# Substitutions in a nanobody directed at a Pseudomonas Ig-like domain

The site on the target, a bacterial Ig-like domain-containing protein from Pseudomonas, posed a mixed chemical problem. A binder had to satisfy the backbone hydrogen-bonding groups of a threonine-rich strand, cover the nonpolar side chains beside it, and accommodate loops bearing both acidic and aliphatic residues. All structures and outcomes below were computed by a structure prediction model, not measured, and real binding may differ.

Target sequence: MPWPALTGVTITFSEAVSGFTNADLSVVNGTLSAVASTDGGLTWTATFTPKAATSDSSNLISLNKAGVTDAAGNTGSGTTVSNNYAIDTVRPTATIVVADSALKAGETSLVTITFSEAVSGFTNADLSVANGTLSTVTSTNGGLTWTATFTPASTERFHQR

Starting nanobody sequence: EVQLVESGGGVVQPGGSLRLSCAASGFTISNYILYWYRQAAGIERELIASIASDGTTYYVDSVKGRFTISRDNSENTMYLQMNSLRAEDTGLYYCTAIYVPDRVTIGVGDRYWGQGTLVTVSS

A model of the two together, with the target as the first chain:
């Protein structure tokens, strides 16, 4: 669940080209810095910045080759697309379920924390626990669902006969 | 297994020379564009030289006239001859290869890097 990160984009031609600009590219769900080459037009790079608060698992960058000319003056035709990439700049949310909301001394309850997406780095330090203790949170499904056992504080008593 | 392995780094005095090698296994380099990058401490990797499949070479200004990239397709190996080395050439050197099957390829996301080979230029 990292912060939105800049992602590198590399456009590599089989031979050096001129006239290549961002106008030749179609980019969705983000912005692309100006393409640049340090090897004479063979390899072009740019930085993709994903749009904030966006979750989309299917994205491509497209190149219209008709705007690109090699050193011999040949222009391309058709479209080349990138590999697929996922964008997830939505911060995760969580639902917490305590299985037994009415515990007595000596009883424990399962606590289930389910996030809107899988997370890493979630620990007990991220939780506030009152009137008891919580065992170490663990996940068996890659960080989507986390469980722990809640034990009520032993100092709470009532008299019985 | 597909690999590129960098070697030939070492410690050298200013004005000295080193020859780096990039040996490929699991594929043949003949139709690939090959690259050398370097990374100084605290700095992002920078492209320093490229060689196209037809042998055409490109260099960044800071290494032009001092470094020579070459390929030996029969040995499945690329080289970087580094002459007149300077302190600012100190860093880890990496090689990469890109295959372009349909005149252009577009890659989004992280690239895989080997361990690199360390070049230290010190007096």
């Amino acid at each position: 669940m990292p912060w939105p990160a800049l992602t590198g984009v590399t456009i590599t031609f089989s031979e050096a080209v001129s006239g290549f600009t961002n106008a030749d590219l179609s980019v969705v769900n983000g912005t692309l810095s100006a393409v640049a080459s340090t090897d004479g037009g063979l390899t072009w790079t740019a930085t993709f910045t994903p749009k904030a608060a966006t979750s989309d698992s299917s994205n491509l960058i497209s190149l219209n080759k008709a705007g690109v000319t090699d050193a011999a003056g040949n222009t391309g035709s058709g479209t080349t697309v990138s590999n697929n990439y996922a964008i997830d700049t939505v911060r995760p949310t969580a639902t917490i379920v305590v299985a037994d909301s009415a515990l007595k001394a000596g009883e424990t309850s399962l606590v289930t924390i389910t996030f809107s997406e899988a997370v890493s780095g979630f620990t007990n330090a991220d939780l506030s626990v009152a009137n008891g203790t919580l065992s170490t949170v663990t996940s068996t499904n890659g960080g989507l669902t986390w469980t722990a056992t809640f034990t009520p504080a032993s100092t709470e008593r009532f008299h019985q006969r | 297994e597909v690999q590129l392995v960098e070697s030939g780094g070492g410690v050298v005095q200013p004005g000295g020379s080193l020859r780096l090698s990039c040996a490929a296994s699991g594929f043949t380099i003949s139709n690939y564009i090959l690259y050398w990058y370097r990374q100084a401490a605290g700095i992002e990797r920078e492209l320093i030289a490229s060689i196209a499949s037809d042998g055409t070479t490109y260099y960044v200004d800071s290494v032009k006239g001092r470094f020579t990239i070459s390929r030996d397709n029969s040995e499945n190996t690329m080289y970087l001859q580094m002459n007149s080395l300077r302190a600012e050439d100190t860093g880890l050197y990496y090689c990469t290869a890109i295959y372009v099957p349909d005149r252009v390829t577009i890659g989004v996301g992280d690239r895989y890097w080997g361990q690199g080979t360390l070049v230290t230029v010190s007096s």

Residues were numbered sequentially along each chain, not by an antibody scheme. In the starting model, binder CDR3 residues 103, 105, 107 and 109 paired backbone to backbone with target Ser14, Thr12, Thr10 and Gly8, while CDR1 and CDR2 lay against the target segment from Asp39 to Thr43. Each trial was built on and compared with the best design so far, called the parent.

## 1. Y35E/Y58Q

Predicted binding was far weaker with Y35E/Y58Q. In the parent, binder Tyr35 hydrogen-bonded to target Thr43, and binder Tyr58 covered target Asp39, Gly40 and Leu42. The variant could not be placed reliably. Losing two aromatic rings and bringing a carboxylate near target Asp39 were both plausible causes.

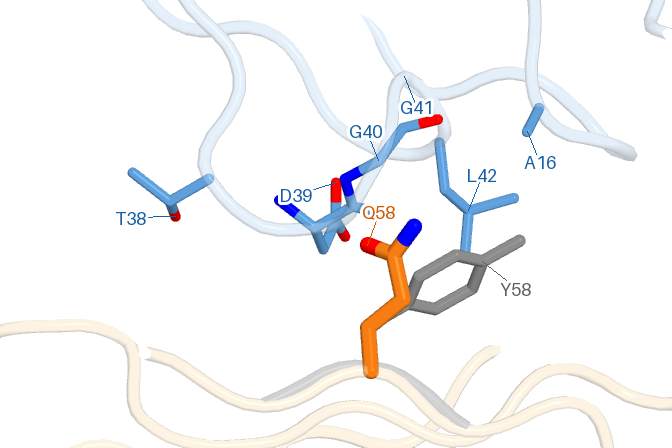
Y58Q overlaid on the parent's pose, with the old side chain gray, the new one orange and target residues, including Asp39, Gly40 and Leu42, blue. Only one of the repeated predictions is pictured each time, with dashes for its possible hydrogen bonds; some don't hold up in repeat predictions, and the text doesn't count them.

## 2. S50I/G109F

S50I/G109F was expected to reduce affinity sharply. Binder Ser50 in CDR2 had hydrogen-bonded to target Asp39, and binder Gly109 had paired with target Gly8. No dependable binding mode emerged. Isoleucine lacks a hydroxyl for the carboxylate, and phenylalanine may have crowded the end of the strand pairing.

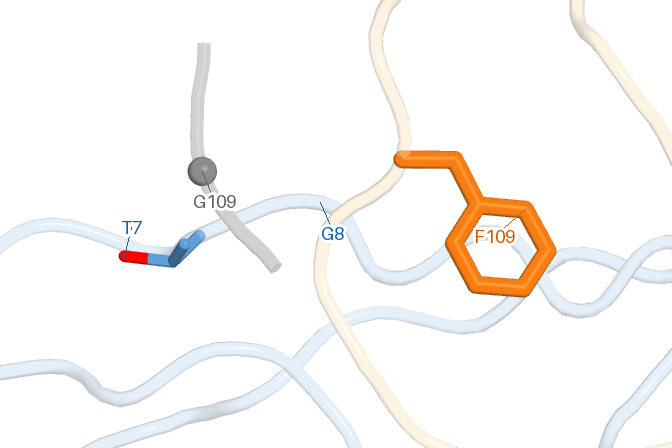
G109F overlaid on the parent's pose, beside target Thr7 and Gly8.

## 3. V100I/G107I

The CDR3 pair V100I/G107I lowered predicted affinity, so the starting design remained the parent. Binder Val100 had rested against target Thr12, Phe13 and Ser14, and binder Gly107 had bonded to the backbone of target Thr10. Both substitutions added nonpolar bulk, but the variant's placement was too uncertain to reveal a cause.

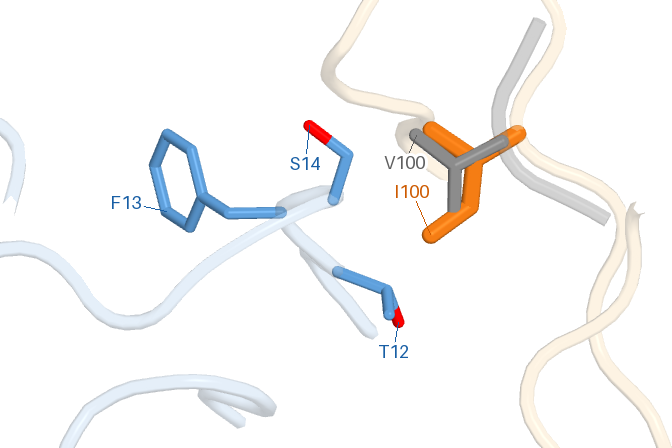
V100I beside target Thr12, Phe13 and Ser14.

## 4. Y32H/I33V

With Y32H/I33V in CDR1, predicted binding was stronger, and the variant became the parent. Binder residue 32 made no consistent target contact as either tyrosine or histidine. Binder Val33 retained the contact of Ile33 with target Leu42 and added one with Thr12.

Elsewhere in the binder, Tyr35 gained a hydrogen bond to target Thr12, Ala52 met target Leu42, and Ile106 reached target Ile61. The shorter valine may have let the surfaces settle closer, although neither substitution was tested alone.

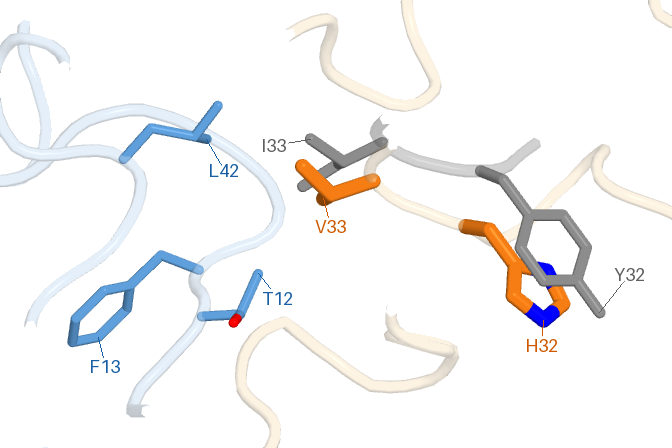
I33V and Y32H with target Thr12, Phe13 and Leu42.

## 5. V100I/G107I

Repeated on the new parent, V100I/G107I left predicted affinity essentially unchanged and was not kept. Binder Ile100 touched target Thr12 and Ser14 as valine had, and binder Ile107 preserved the backbone bond to target Thr10. Binder Ile106 lost its contact with target Ile61. The contrast with trial 3 suggested that tolerance of this pair depended on the CDR1 background.

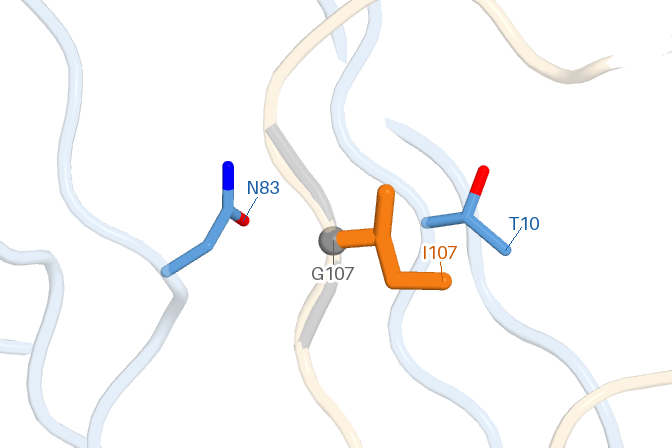
G107I beside target Thr10 and Asn83.

## 6. I106T/V108I

I106T/V108I gave much lower predicted affinity. Both positions had faced the target's nonpolar patch: binder Ile106 against target Ile11, Ile61, Leu63, Thr80 and Ser82, and binder Val108 against target Val9, Ile61 and Tyr85. The new contacts could not be assigned. A smaller, polar threonine probably suited this patch poorly, though the extra carbon at 108 may also have mattered.

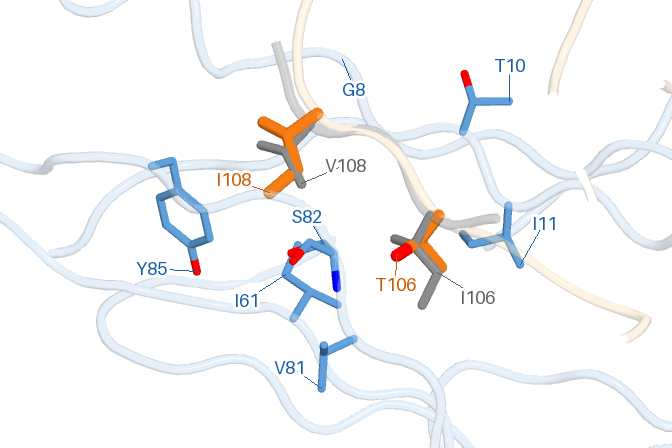
V108I and I106T among target residues including Ile11, Ile61, Ser82 and Tyr85.

## 7. S50Y/V100H

After S50Y/V100H, predicted binding was much weaker. Binder Ser50 had bonded to target Asp39, and binder Val100 had lain against target Thr12 and Ser14. Rings may have been too bulky for either location, but the model offered no trustworthy arrangement to confirm this.

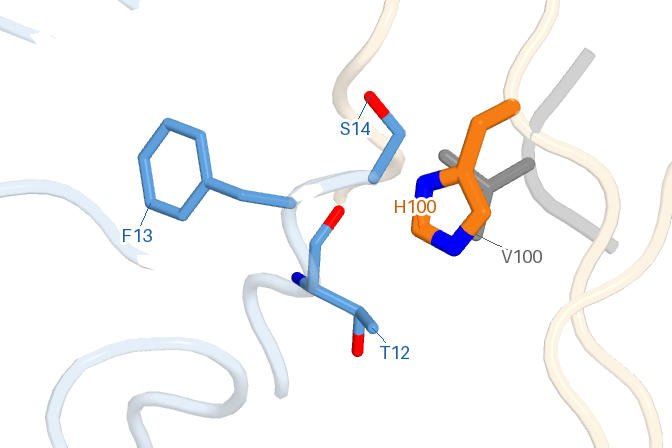
V100H near target Thr12, Phe13 and Ser14.

## 8. I106H/G107R

I106H/G107R was expected to reduce affinity greatly. The parent's nonpolar packing at binder Ile106 and backbone bond from Gly107 to target Thr10 gave way to a poorly defined complex. As in trial 6, a more polar residue at 106 accompanied a large loss, consistent with a need for hydrocarbon there. The share due to arginine was unknown.

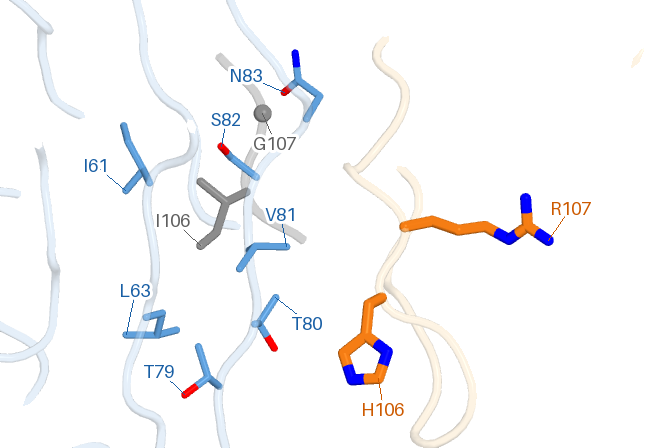
I106H and G107R overlaid on the parent's pose, near target Ile61, Leu63, Thr80 and Ser82.

## 9. Y58V/I98Y

For Y58V/I98Y, predicted affinity was far lower. Binder Tyr58 had spanned target Ala16, Asp39, Gly40 and Leu42, while binder Ile98 had touched target Thr12. The variant's orientation was uncertain. Valine probably could not cover the same surface as a flat ring, and tyrosine at 98 may have crowded the target strand.

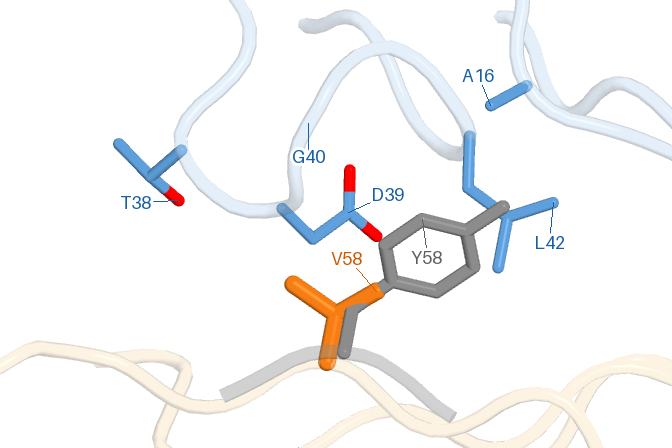
Y58V with target Ala16, Thr38, Asp39, Gly40 and Leu42.

## 10. Y35E/G109Q

Y35E/G109Q made predicted binding far weaker. Binder Tyr35 had hydrogen-bonded to target Thr12 and Thr43, and binder Gly109 to the backbone of target Gly8; the replacements had no reliable placement. This second large loss involving Y35E fitted the idea that a carboxylate was a poor stand-in for the phenol, although another substitution accompanied it both times.

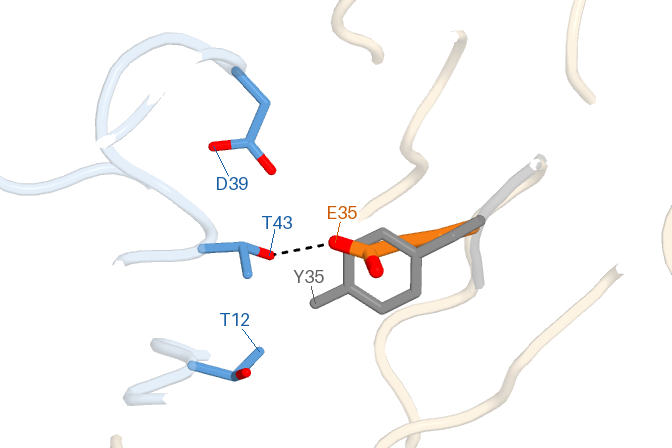
Y35E near target Thr12, Asp39 and Thr43.

## 11. H32Y/V33I/G107S

H32Y/V33I/G107S, which restored the starting CDR1 and added a serine in CDR3, had lower predicted affinity. Binder Tyr32 made no persistent contact, and Ser107 kept the backbone bond to target Thr10. However, binder residues 33 and 35 lost their contacts with target Thr12, and binder Ser50 and Ala52 no longer packed against target Asp39 and Leu42, respectively.

A salt bridge from binder Asp102 to target Lys65 and a contact from binder Val100 to target Phe13 returned, apparently without compensating. The result supported the CDR1 pair from trial 4, though a cost from serine was not excluded.

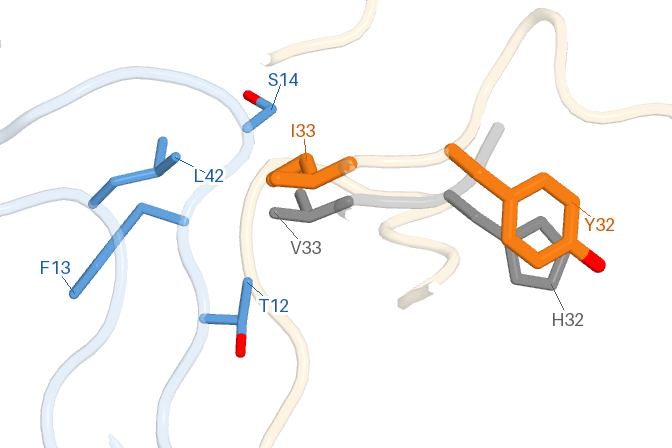
V33I and H32Y with target Thr12, Phe13, Ser14 and Leu42.

## 12. R103K/T105Y/V108F

The combination R103K/T105Y/V108F was expected to reduce affinity. Binder Lys103 and Tyr105 maintained the backbone bonds to target Ser14 and Thr12. Binder Phe108 kept the contacts of valine, including a backbone bond to target Asn83, and also reached target Leu6 and Phe48. The contacts did not explain the loss, and touching more nonpolar residues was evidently no guarantee of improvement.

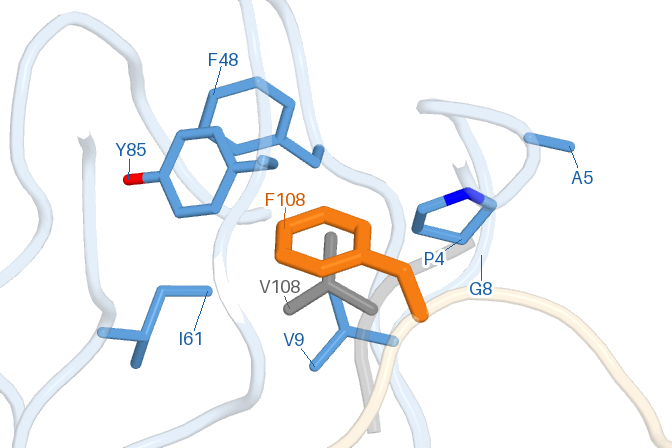
V108F among target residues including Val9, Phe48, Ile61 and Tyr85.

## 13. V100Y/V104E/G109L

With V100Y/V104E/G109L, predicted binding was much weaker. Binder Val104 had nestled against target Phe13, Leu63 and Thr80, while binder Val100 and Gly109 had met the paired target segment near opposite ends. No well-defined complex resulted. Burying a charge at 104 would be costly, and the larger residues at 100 and 109 may have added strain.

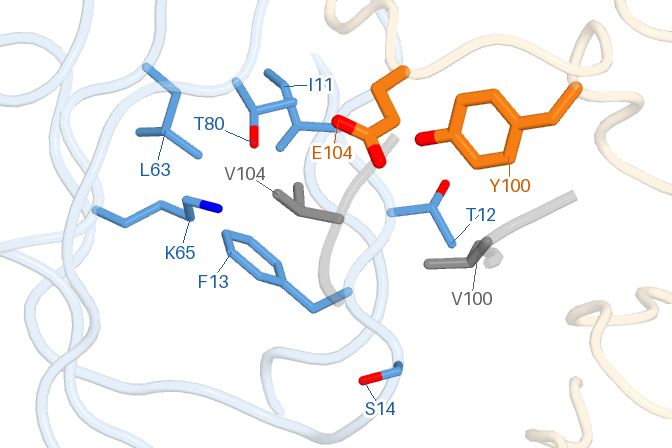
V104E and V100Y overlaid on the parent's pose, near target Thr12, Phe13, Leu63, Lys65 and Thr80.

## 14. R103G/G107L

R103G/G107L was expected to enhance affinity and was carried forward. Both binder positions kept their backbone bonds, to target Ser14 and Thr10, and binder Val100 regained contact with target Phe13. Main-chain pairing can survive very different side chains. Glycine may have relaxed the loop, or leucine may have favored an extended strand, but the contacts did not distinguish these explanations.

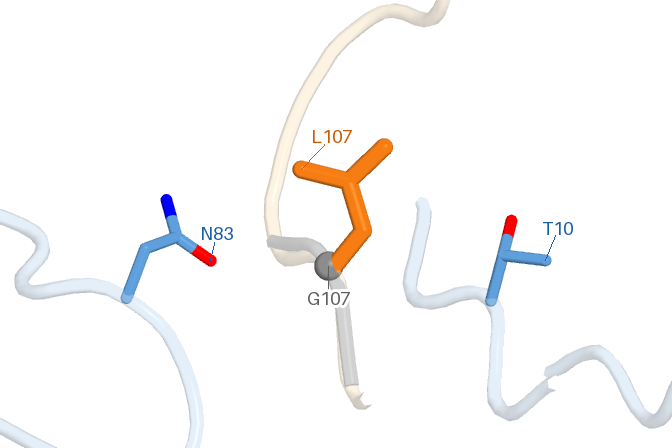
G107L beside target Thr10 and Asn83.

## 15. A52S/S53L/D54S

A52S/S53L/D54S in CDR2 gave higher predicted affinity, and this variant became the parent. Binder Ser52 kept the contact of alanine with target Leu42 and added a hydrogen bond to target Glu15. Where binder Ser53 had only grazed target Ser14, Leu53 lay against it and formed a backbone bond. Binder Asp54 had lacked a stable partner, whereas Ser54 made both backbone and side-chain hydrogen bonds to target Glu15.

Offering hydroxyl donors to a carboxylate while removing a nearby negative charge was a plausible basis for the gain, which belonged to the three substitutions jointly.

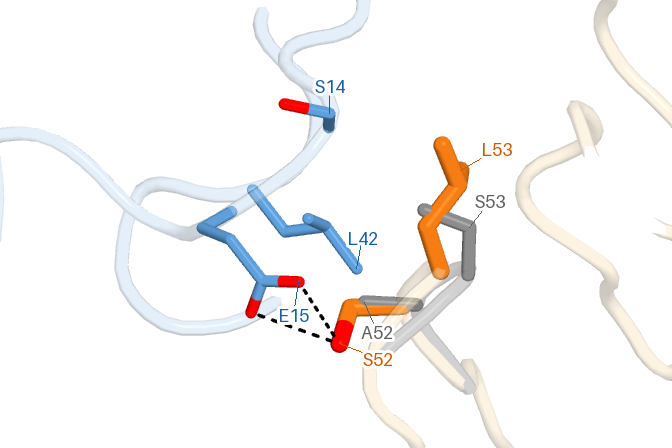
A52S and S53L with target Ser14, Glu15 and Leu42.

## 16. V100E/G103S

V100E/G103S led to far weaker predicted binding and was discarded. Binder Glu100 still touched target Thr12 and Ser14 but lost Phe13. Binder Ser103 kept the pairing with target Ser14 and added another hydrogen bond to it, and binder Asp102 again formed a salt bridge with target Lys65. The cost of stripping water from a carboxylate at 100 may have outweighed these polar gains, or losing the flexibility of glycine may have mattered.

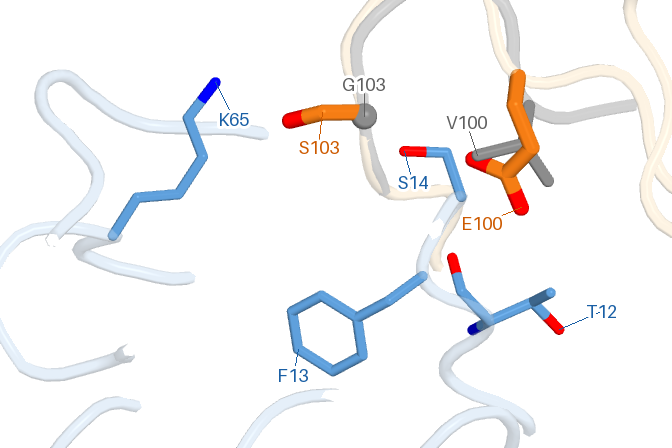
V100E and G103S with target Thr12, Phe13, Ser14 and Lys65.

## Final design and interface preferences

The best design came from trial 15 and carried Y32H/I33V/A52S/S53L/D54S/R103G/G107L. Its predicted binding was far stronger than that of the starting nanobody, and its interface was modelled with moderate confidence.

Final sequence: EVQLVESGGGVVQPGGSLRLSCAASGFTISNHVLYWYRQAAGIERELIASISLSGTTYYVDSVKGRFTISRDNSENTMYLQMNSLRAEDTGLYYCTAIYVPDGVTILVGDRYWGQGTLVTVSS

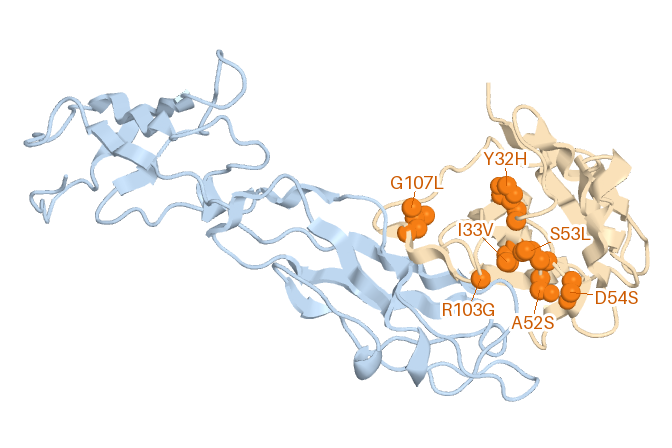
The final complex, with the target pale blue, the binder pale orange and side chains that differ from the start as orange spheres.

The predictions favored a CDR3 that paired with target residues 8 to 14 through the backbone of binder positions 103, 105, 107 and 109, with aliphatic Val104, Ile106 and Val108 against the nonpolar patch and Ile98 and Val100 over target Thr12. Gly103 with Leu107 was a preferred combination, as was His32 with Val33. Toward the target's acidic loops, they favored small hydroxyl donors: binder Ser50 for target Asp39, and binder Ser52 and Ser54, flanking Leu53, for target Glu15. Binder Tyr35 and Tyr58 supplied aromatic cover nearby.

Because substitutions were always tested in groups, preferences at single positions remained inferences. On that basis, the predictions favored avoiding glutamate at binder positions 35, 100 and 104, polar residues at 106, bulky residues at 50, 98 and 109, rings at 100 and 108, and loss of the aromatic side chain at 58.